Q: How can a nanobody grip a site where hydrophobic side chains sit among charged ones, beside exposed backbone that needs hydrogen-bond partners? The target is a ferrous iron transporter FeoA-like domain-containing protein from Chromatiaceae.

Target: MDQRVSTSLTLAQLPVGACAVVTRIVGGHELHRKLRGLGIRLGTELRVEHRRGSGLVVSAGNTRIALGGGIVEKLTVSRLDQPS

Starting binder: QVQLVESGGGVVQPGRSLRLSCAASGSISSLAPMGWYRQAPGKQRELVASILTGGGITNYADSVKGRFTISRDNSKNTMYLQMNSLKPEDTAVYYCYAKSLVRVSPTRIELYQYWGQGTQVTVSS

Predicted structure:
Amino acid sequence: MDQRVSTSLTLAQLPVGACAVVTRIVGGHELHRKLRGLGIRLGTELRVEHRRGSGLVVSAGNTRIALGGGIVEKLTVSRLDQPS
Amino acid sequence: QVQLVESGGGVVQPGRSLRLSCAASGSISSLAPMGWYRQAPGKQRELVASILTGGGITNYADSVKGRFTISRDNSKNTMYLQMNSLKPEDTAVYYCYAKSLVRVSPTRIELYQYWGQGTQVTVSS
């Protein structure tokens, strides 16, 4: 079986327990700066810990991060814990 | 290109142990996500275990929790699956997989996924 590009999703679409990597951030400079301050950038690996209203609590390394509903829809991710 | 070389499969009696290895070579980061899937005859391929972030985050299928342990030796770029207390239900072809993260532009990363050839594990009395 040869290499394949994994399916892209928004972070909002992930179930609790899923692990993924941030592949794109859809937004302007202000959003990128805010996320960088939270420790989230292209290539950041996240685990979805639980839902919190319309948003999510994720972990990145040893840090838990609460993300609002508007933000979780702007993060494009690819799953790491499943093929494709 | 990434190459995955699997070893350690075989035929064992129930209750015994096996250790699978998957050596990764080529253009793949030592921090690349890796894992194991298995496929039994007549069934869909299912996740067994995965290991992320250079060995910091592990995931297991419920059917193997407490019996199987995934680990990684980054100095050898090799992943292991220690399979204890094997049962006939564990009989399957076990496939190693790995993901490679490639920055394709300043604003986008793409993932490429690679599979090994598979190794047969047979648990029978």
């Amino acid at each position: 079986m040869d290499q394949r590009v994994s399916t892209s999703l928004t972070l909002a679409q992930l179930p609790v327990g899923a692990c993924a990597v941030v592949t794109r951030i859809v937004g302007g400079h202000e959003l990128h700066r805010k996320l960088r301050g939270l420790g989230i950038r292209l290539g950041t690996e996240l685990r979805v810990e639980h839902r919190r209203g319309s948003g999510l609590v994720v972990s990145a390394g040893n840090t838990r991060i609460a993300l609002g509903g508007g933000i979780v829809e702007k993060l494009t991710v690819s799953r790491l814990d499943q093929p494709s | 290109q990434v190459q995955l070389v699997e070893s350690g499969g075989g035929v064992v009696q129930p209750g015994r142990s096996l250790r699978l290895s998957c050596a990764a070579s080529g253009s793949i980061s030592s921090l690349a996500p890796m894992g194991w899937y298995r496929q039994a005859p007549g069934k869909q391929r299912e996740l067994v275990a995965s290991i992320l972030t250079g060995g910091g985050i592990t995931n297991y299928a419920d059917s193997v929790k407490g019996r199987f342990t995934i680990s990684r030796d980054n100095s050898k770029n090799t992943m292991y699956l220690q399979m204890n207390s094997l049962k006939p239900e564990d009989t399957a072809v076990y496939y190693c997989y790995a993901k490679s993260l490639v920055r394709v532009s300043p604003t986008r990363i793409e993932l490429y996924q690679y599979w090994g050839q598979g190794t047969q594990v047979t648990v029978s009395s």

A: It must balance nonpolar contact with polar pairing. All structures and binding changes here come from computation, not from experiments. Numbering is sequential along each chain, without an antibody scheme, and substitutions are always in the binder.

Q: Is the binder improved by P33T with R108S? In CDR1, P33 rests on target L80; in CDR3, R108 grazes target T23 and L42.

A: It appears not; predicted binding is about the same, so the parent sequence, the best so far, stays. T33 adds a hydrogen bond to target L80's backbone, perhaps offset by binder T53 losing its bond to target E45.

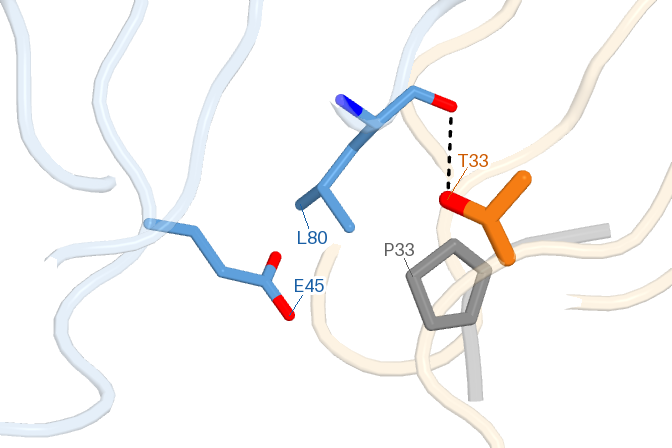
P33T beside target E45 and L80, with the old side chain gray, the new orange and target residues blue. These views use one predicted model apiece and draw its polar contacts as dashes; the text goes by what most predictions agree on, which may be fewer bonds.

Q: How does L111G, Y112F and Y114D rank against the parent sequence? In CDR3, L111 pairs backbones with target S6 and contacts V21 and S78; both tyrosines touch target Q3.

A: The parent sequence is predicted to bind more strongly. G111 loses the pairing and packing, F112 moves to target R4, and D114 has no stable partner. Losing the leucine's anchorage plausibly contributes.

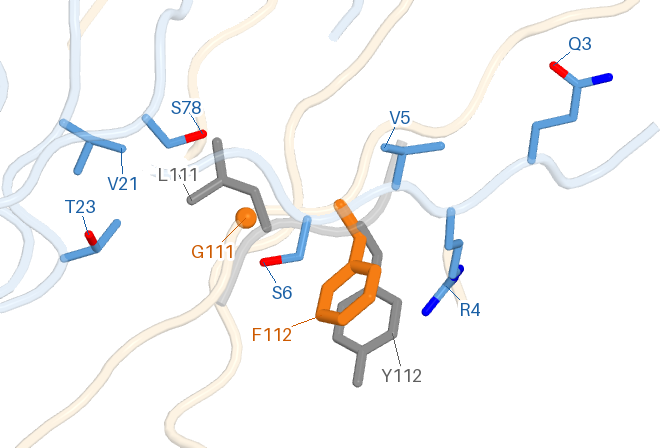
L111G and Y112F with target Q3, R4, S6, V21 and S78.

Q: Does L101D with L111I favor binding or disfavor it? Both CDR3 leucines lie against target V21.

A: It strongly disfavors predicted binding. No reliable placement emerges, so contacts cannot explain why, though a carboxylate would suit that nonpolar spot poorly.

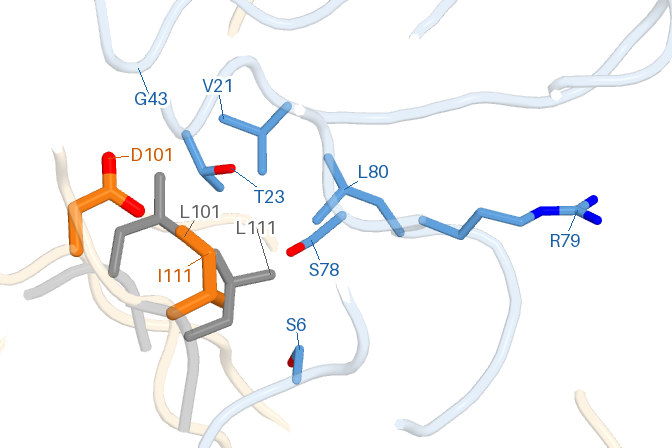
L101D and L111I with target S6, V21 and S78.

Q: How do I57R and Q113T affect recognition? I57 in CDR2 skims target C19 and R47. Q113 in CDR3 pairs backbones with target Q3 and R4, and reaches P83 and S84.

A: Predicted recognition improves, and both carry forward. T113 keeps the target R4 pairing and P83 contact and hydrogen-bonds to S6, suggesting a short polar side chain fits. R57 lies against target R47 despite their like charges. Neither substitution can be credited alone.

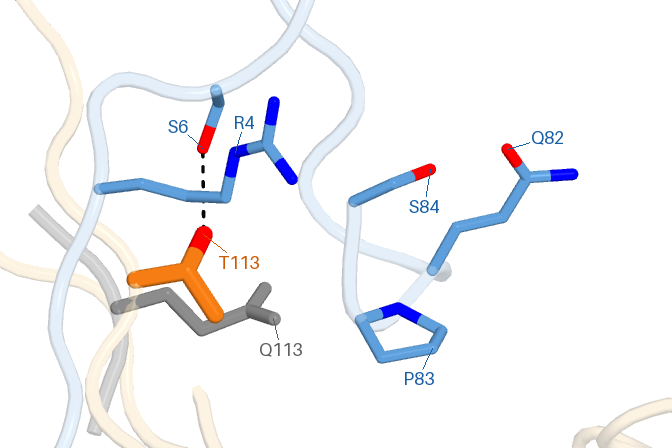
Q113T with target R4, S6, P83 and S84.

Q: Should we expect improvement from S50A, N59D and R108Q? S50 and N59 in CDR2 brush target D81, while R108 leans on target R24.

A: No, expect a decline. Q108 still meets target R24, but A50 and D59 lack steady contacts. Possibly D59 repels the target's acidic D81.

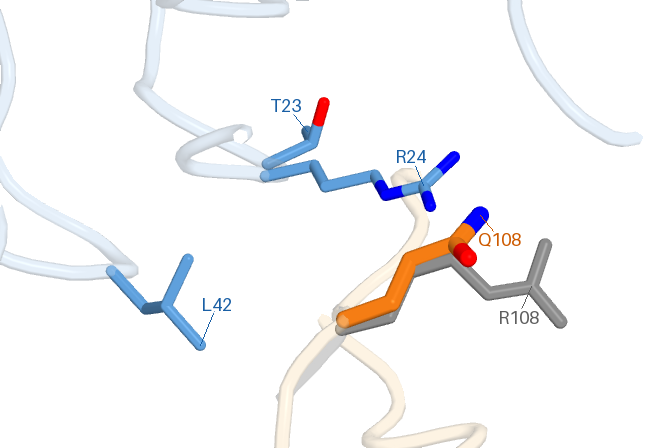
R108Q with target T23, R24 and L42.

Q: What do Y97R and P106Y, both in CDR3, do to the interaction? Y97 lies against target Q82 and P83; P106 just reaches target L42.

A: They loosen it in the prediction. R97 bonds to the backbone of target L80 and Q82, and Y106 stays peripheral. Binder L52 leaves target C19 and L80, so the new bonds may not repay the lost packing.

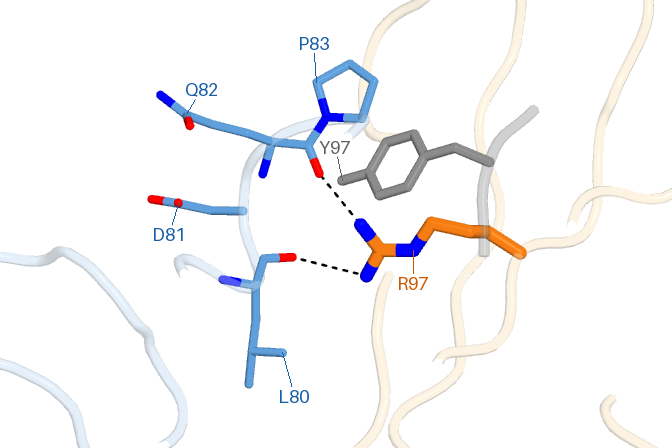
Y97R with target L80, Q82 and P83.

Q: Is the binder improved by P33A with V104I? P33 touches target L80, while V104 in CDR3 has no regular partner.

A: It appears so in the prediction, and both join the parent sequence. A33 keeps target L80, and I104 remains free. Binder K99 gains contact with target R79 and P83, though binder T53 leaves target E45. A subtle reseating may be responsible.

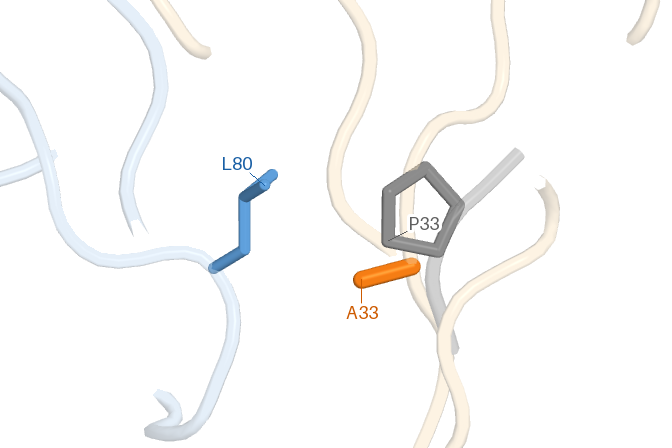
P33A beside target L80.

Q: Rank T107S with L111H against the parent sequence. T107 in CDR3 skirts target T23, R24 and L42; L111 nestles among target S6, V21, S78 and L80.

A: The parent sequence is computed to be stronger. S107 changes little. H111 hydrogen-bonds to target S78 but loses V21, L80 and the S6 backbone pairing, suggesting a polar ring replaces leucine poorly.

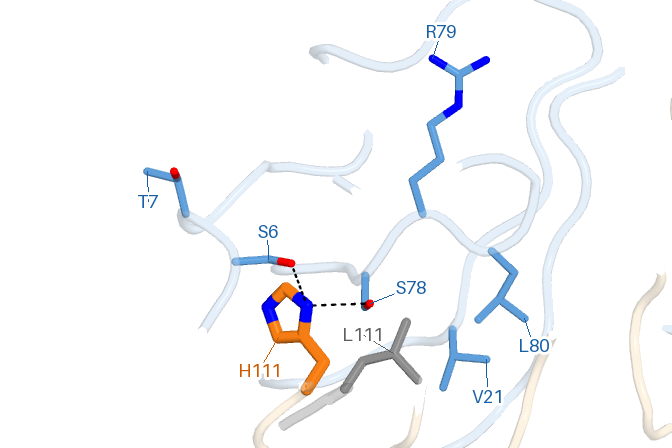
L111H with target S6, V21, S78 and L80.

Q: Do Y97H, T113P and Y114S favor binding? Y97 contacts target Q82 and P83, T113 bonds to target R4, S6 and P83, and Y114 bonds to target Q3.

A: They disfavor modelled binding. H97 retains target P83, but P113 makes only glancing contact and S114 disengages. Proline lacks a backbone NH, which probably undermines pairing with the target strand.

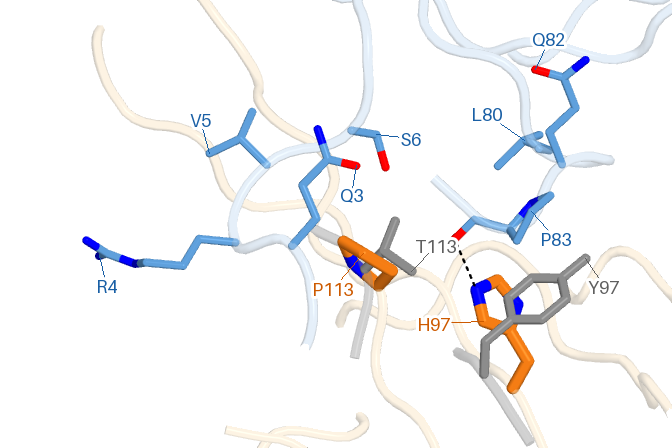
T113P and Y97H with target R4, S6, Q82 and P83.

Q: Help me understand S50V with T113H. S50 touches target D81, and T113 bridges target R4, S6 and P83.

A: Predicted recognition suffers, although both new residues keep those partners. Binder Y97 loses target Q82 and binder K99 loses target R79 and L80, so the added bulk may disturb neighbors.

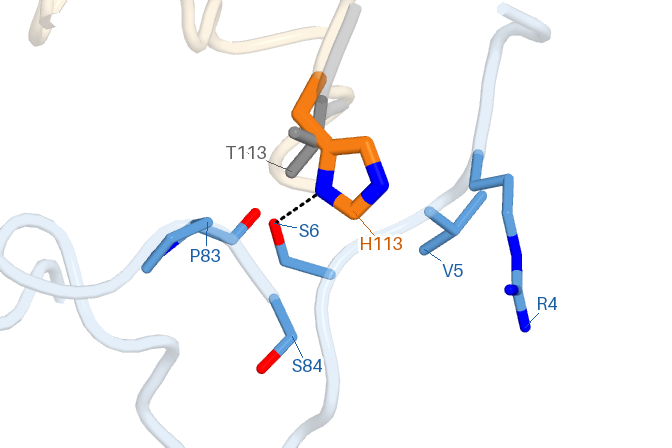
T113H with target R4, S6, P83 and S84.

Q: Would A33I with L101F improve the binder? A33 sits on target L80, and L101 on target V21.

A: No, expect a large decline. I33 keeps target L80, but binder L52 loses it, and F101 finds no lasting contact. Larger hydrophobic side chains may fit poorly at one or both positions.

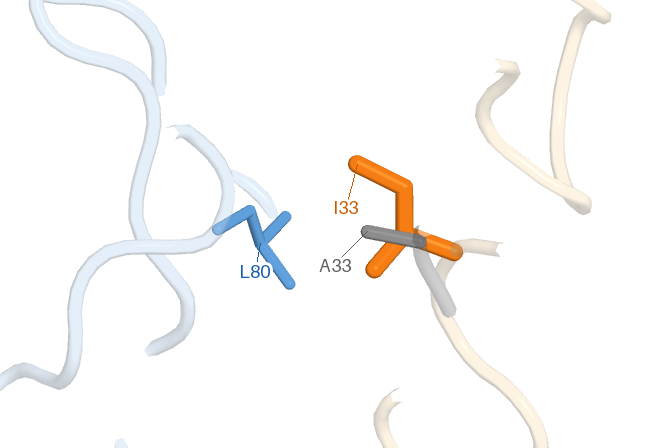
A33I beside target L80.

Q: Say what A33V, L52P and L111E do. All three original residues touch target L80; L52 in CDR2 also meets target C19, and L111 target S6, V21 and S78.

A: They loosen the predicted interaction. V33 holds target L80, P52 detaches, and E111 keeps only target S78, with a hydrogen bond. Losing the leucines' nonpolar surface is a likely cost.

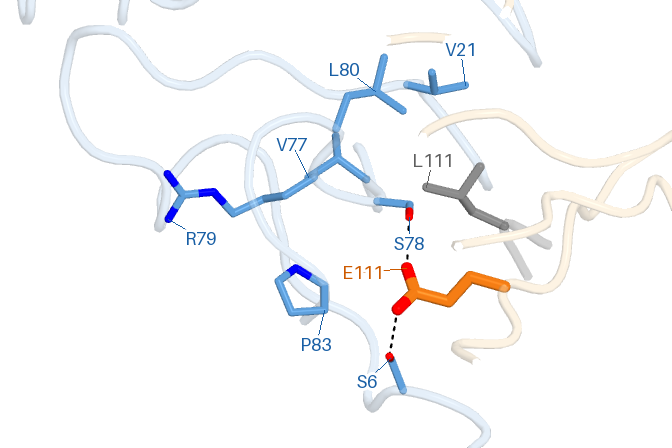
L111E with target S6, V21, S78 and L80.

Q: Is the binder improved by A32D, R57S and T113I? A32 in CDR1 grazes target E45 and L80, R57 meets target R47, and T113 bonds to target R4, S6 and P83.

A: It appears not; predicted binding worsens greatly and the binder shifts position. D32 and S57 lack stable partners, while I113 trades the hydrogen bonds for contact with target V5 and L80. Lost strand pairing may contribute.

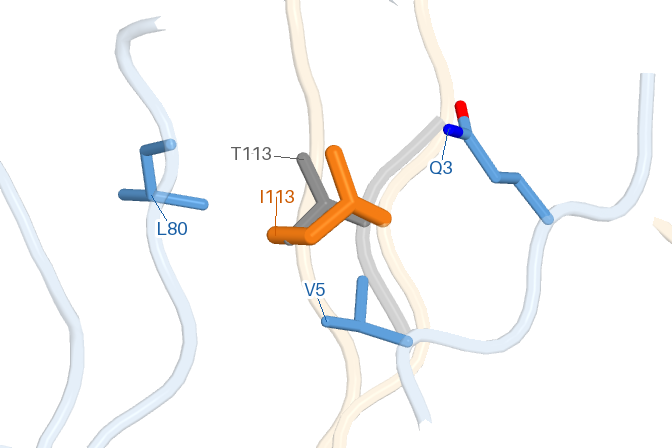
T113I with target Q3, V5 and L80, the old binder overlaid on the new pose.

Q: Which binds more strongly, the parent sequence or A33V with Y97S? A33 touches target L80, and Y97 target Q82 and P83.

A: The parent sequence, by prediction. V33 keeps target L80 while binder L52 loses it, and S97 seems too short to replace the ring's contacts.

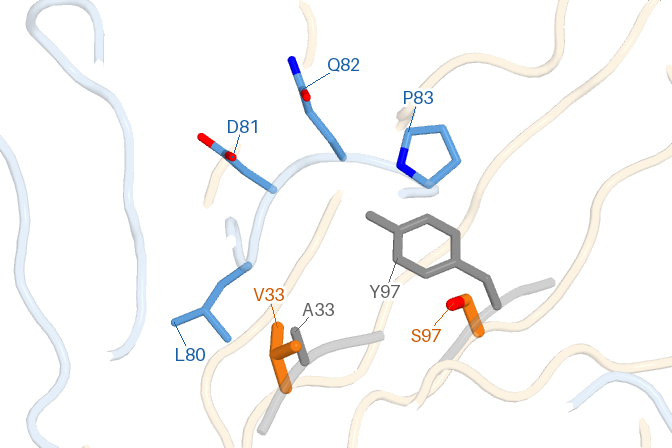
Y97S and A33V with target L80, Q82 and P83.

Q: Does G55S with Y112V favor binding or disfavor it? G55 in CDR2 has no settled contact; Y112 lies along target Q3 and V5.

A: It favors predicted binding, and both are kept. S55 hydrogen-bonds to target E45 through backbone and side chain, and binder L52 also reaches E45. V112 only brushes the target. Donors suit a carboxylate, making serine the likelier contributor, though it is not tested alone.

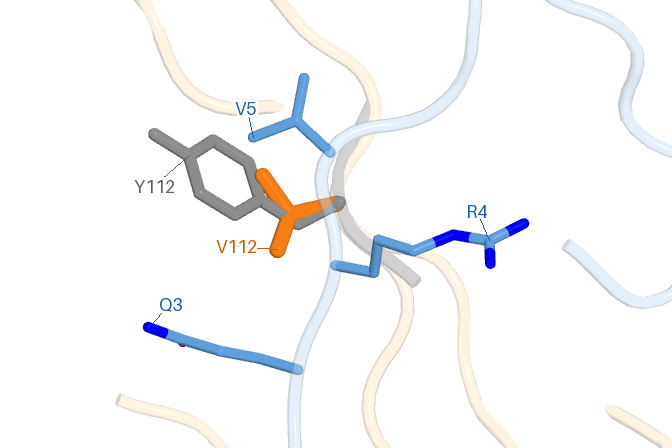
Y112V with target Q3, R4 and V5.

Q: What happens to recognition with I28T, G54A and I109L? I28 in CDR1 has no steady partner, and G54 in CDR2 skims target E45. I109 in CDR3 pairs backbones with target T23 and touches L42.

A: Modelled recognition improves, and all three enter the parent sequence. T28 stays free, A54 settles against target E45, and L109 preserves its predecessor's contacts. Binder L101 adds target G43. Snugger packing could explain the gain.

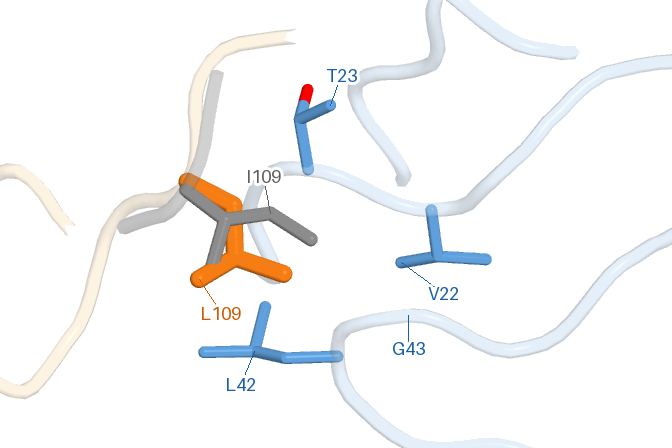
I109L with target T23, L42 and G43.

Q: Should L52V, L111G and T113R help? L52 spans target C19, E45 and L80; L111 sits among target S6, V21, S78 and L80; T113 pairs with target R4.

A: No, expect a steep decline. V52 keeps only target L80, G111 scarcely makes contact, and R113 meets target V5 and P83. Backbone pairing with target R4 and S6 disappears, probably compounding the lost packing.

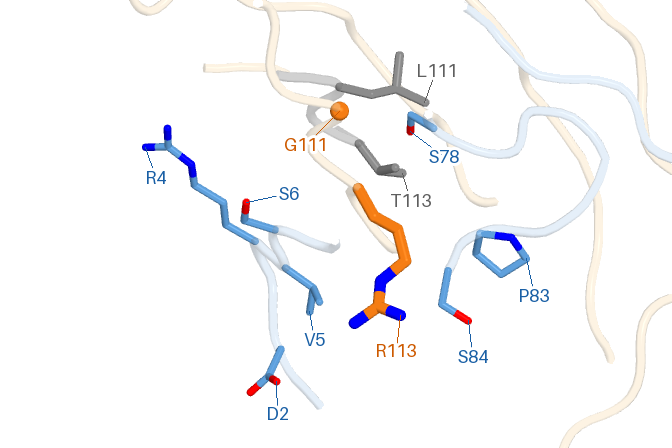
T113R and L111G with target R4, V5, S6, S78 and P83.

Q: What do R57F, K99R and L109Y do? R57 adjoins target R47, K99 in CDR3 bonds to the backbone of target Q82, P83 and S84, and L109 contacts target T23 and L42.

A: They greatly loosen the computed interaction. F57 moves to target C19, and Y109 keeps its partners, adding target G43. R99 bonds to target R79 and Q82, losing the P83 and S84 bonds. Lysine's compact charged tip may suit that tail better, but the cause is not isolated.

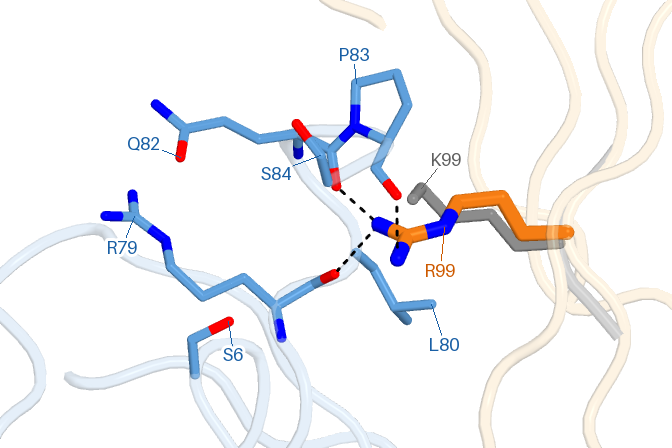
K99R with target R79, Q82, P83 and S84.

Q: Is the binder improved by S55K with L101T? S55 bonds to target E45, and L101 touches target V21 and G43.

A: It appears not; predicted binding worsens. K55 forms no salt bridge with target E45, merely grazing G61 and N62, while T101 hardly reaches target V21. Both positions seem to lose their fit.

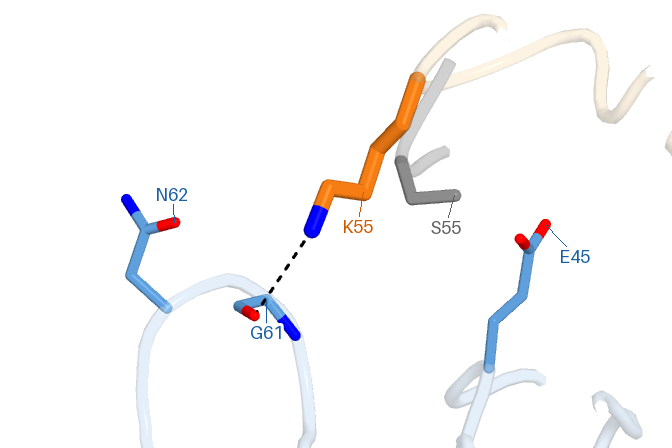
S55K with target E45, G61 and N62.

Q: Which design comes out best overall?

A: The one carrying I28T, P33A, G54A, G55S, I57R, V104I, I109L, Y112V and Q113T, which is predicted to bind far better than the start, with a confidently modelled interface.

Final binder: QVQLVESGGGVVQPGRSLRLSCAASGSTSSLAAMGWYRQAPGKQRELVASILTASGRTNYADSVKGRFTISRDNSKNTMYLQMNSLKPEDTAVYYCYAKSLVRISPTRLELVTYWGQGTQVTVSS

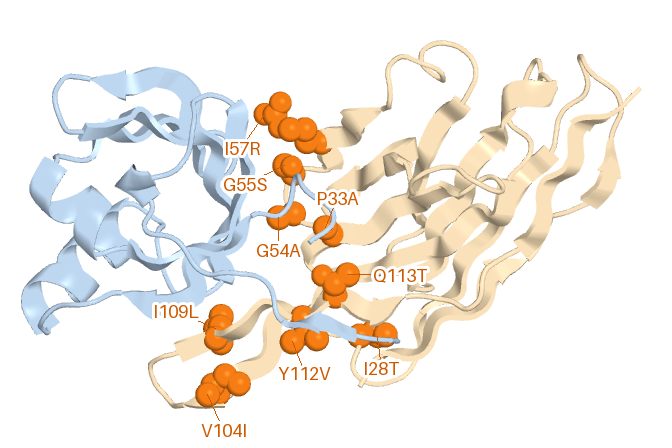
The final complex, target pale blue and binder pale orange, with side chains that differ from the start as orange spheres.

Q: What does this target want from a binder?

A: The predictions favor a CDR3 whose backbone at 109, 111 and 113 pairs with target T23, S6 and R4, respectively. Around it they favor aliphatic packing: binder L101 and L111 on target V21, L109 on target L42, and L52 with a small A33 on target L80. The preferred polar residues are threonine at 113, lysine at 99 for the target's tail backbone, and serine at 55, beside A54, for target E45. Tyrosine is best retained at 97.

Variants fare worse when they replace the leucines at 52, 101 or 111, or put proline or bulkier residues at 113, and a new hydrogen bond often fails to offset lost packing. Because every variant combines substitutions, these preferences for individual positions remain inferences.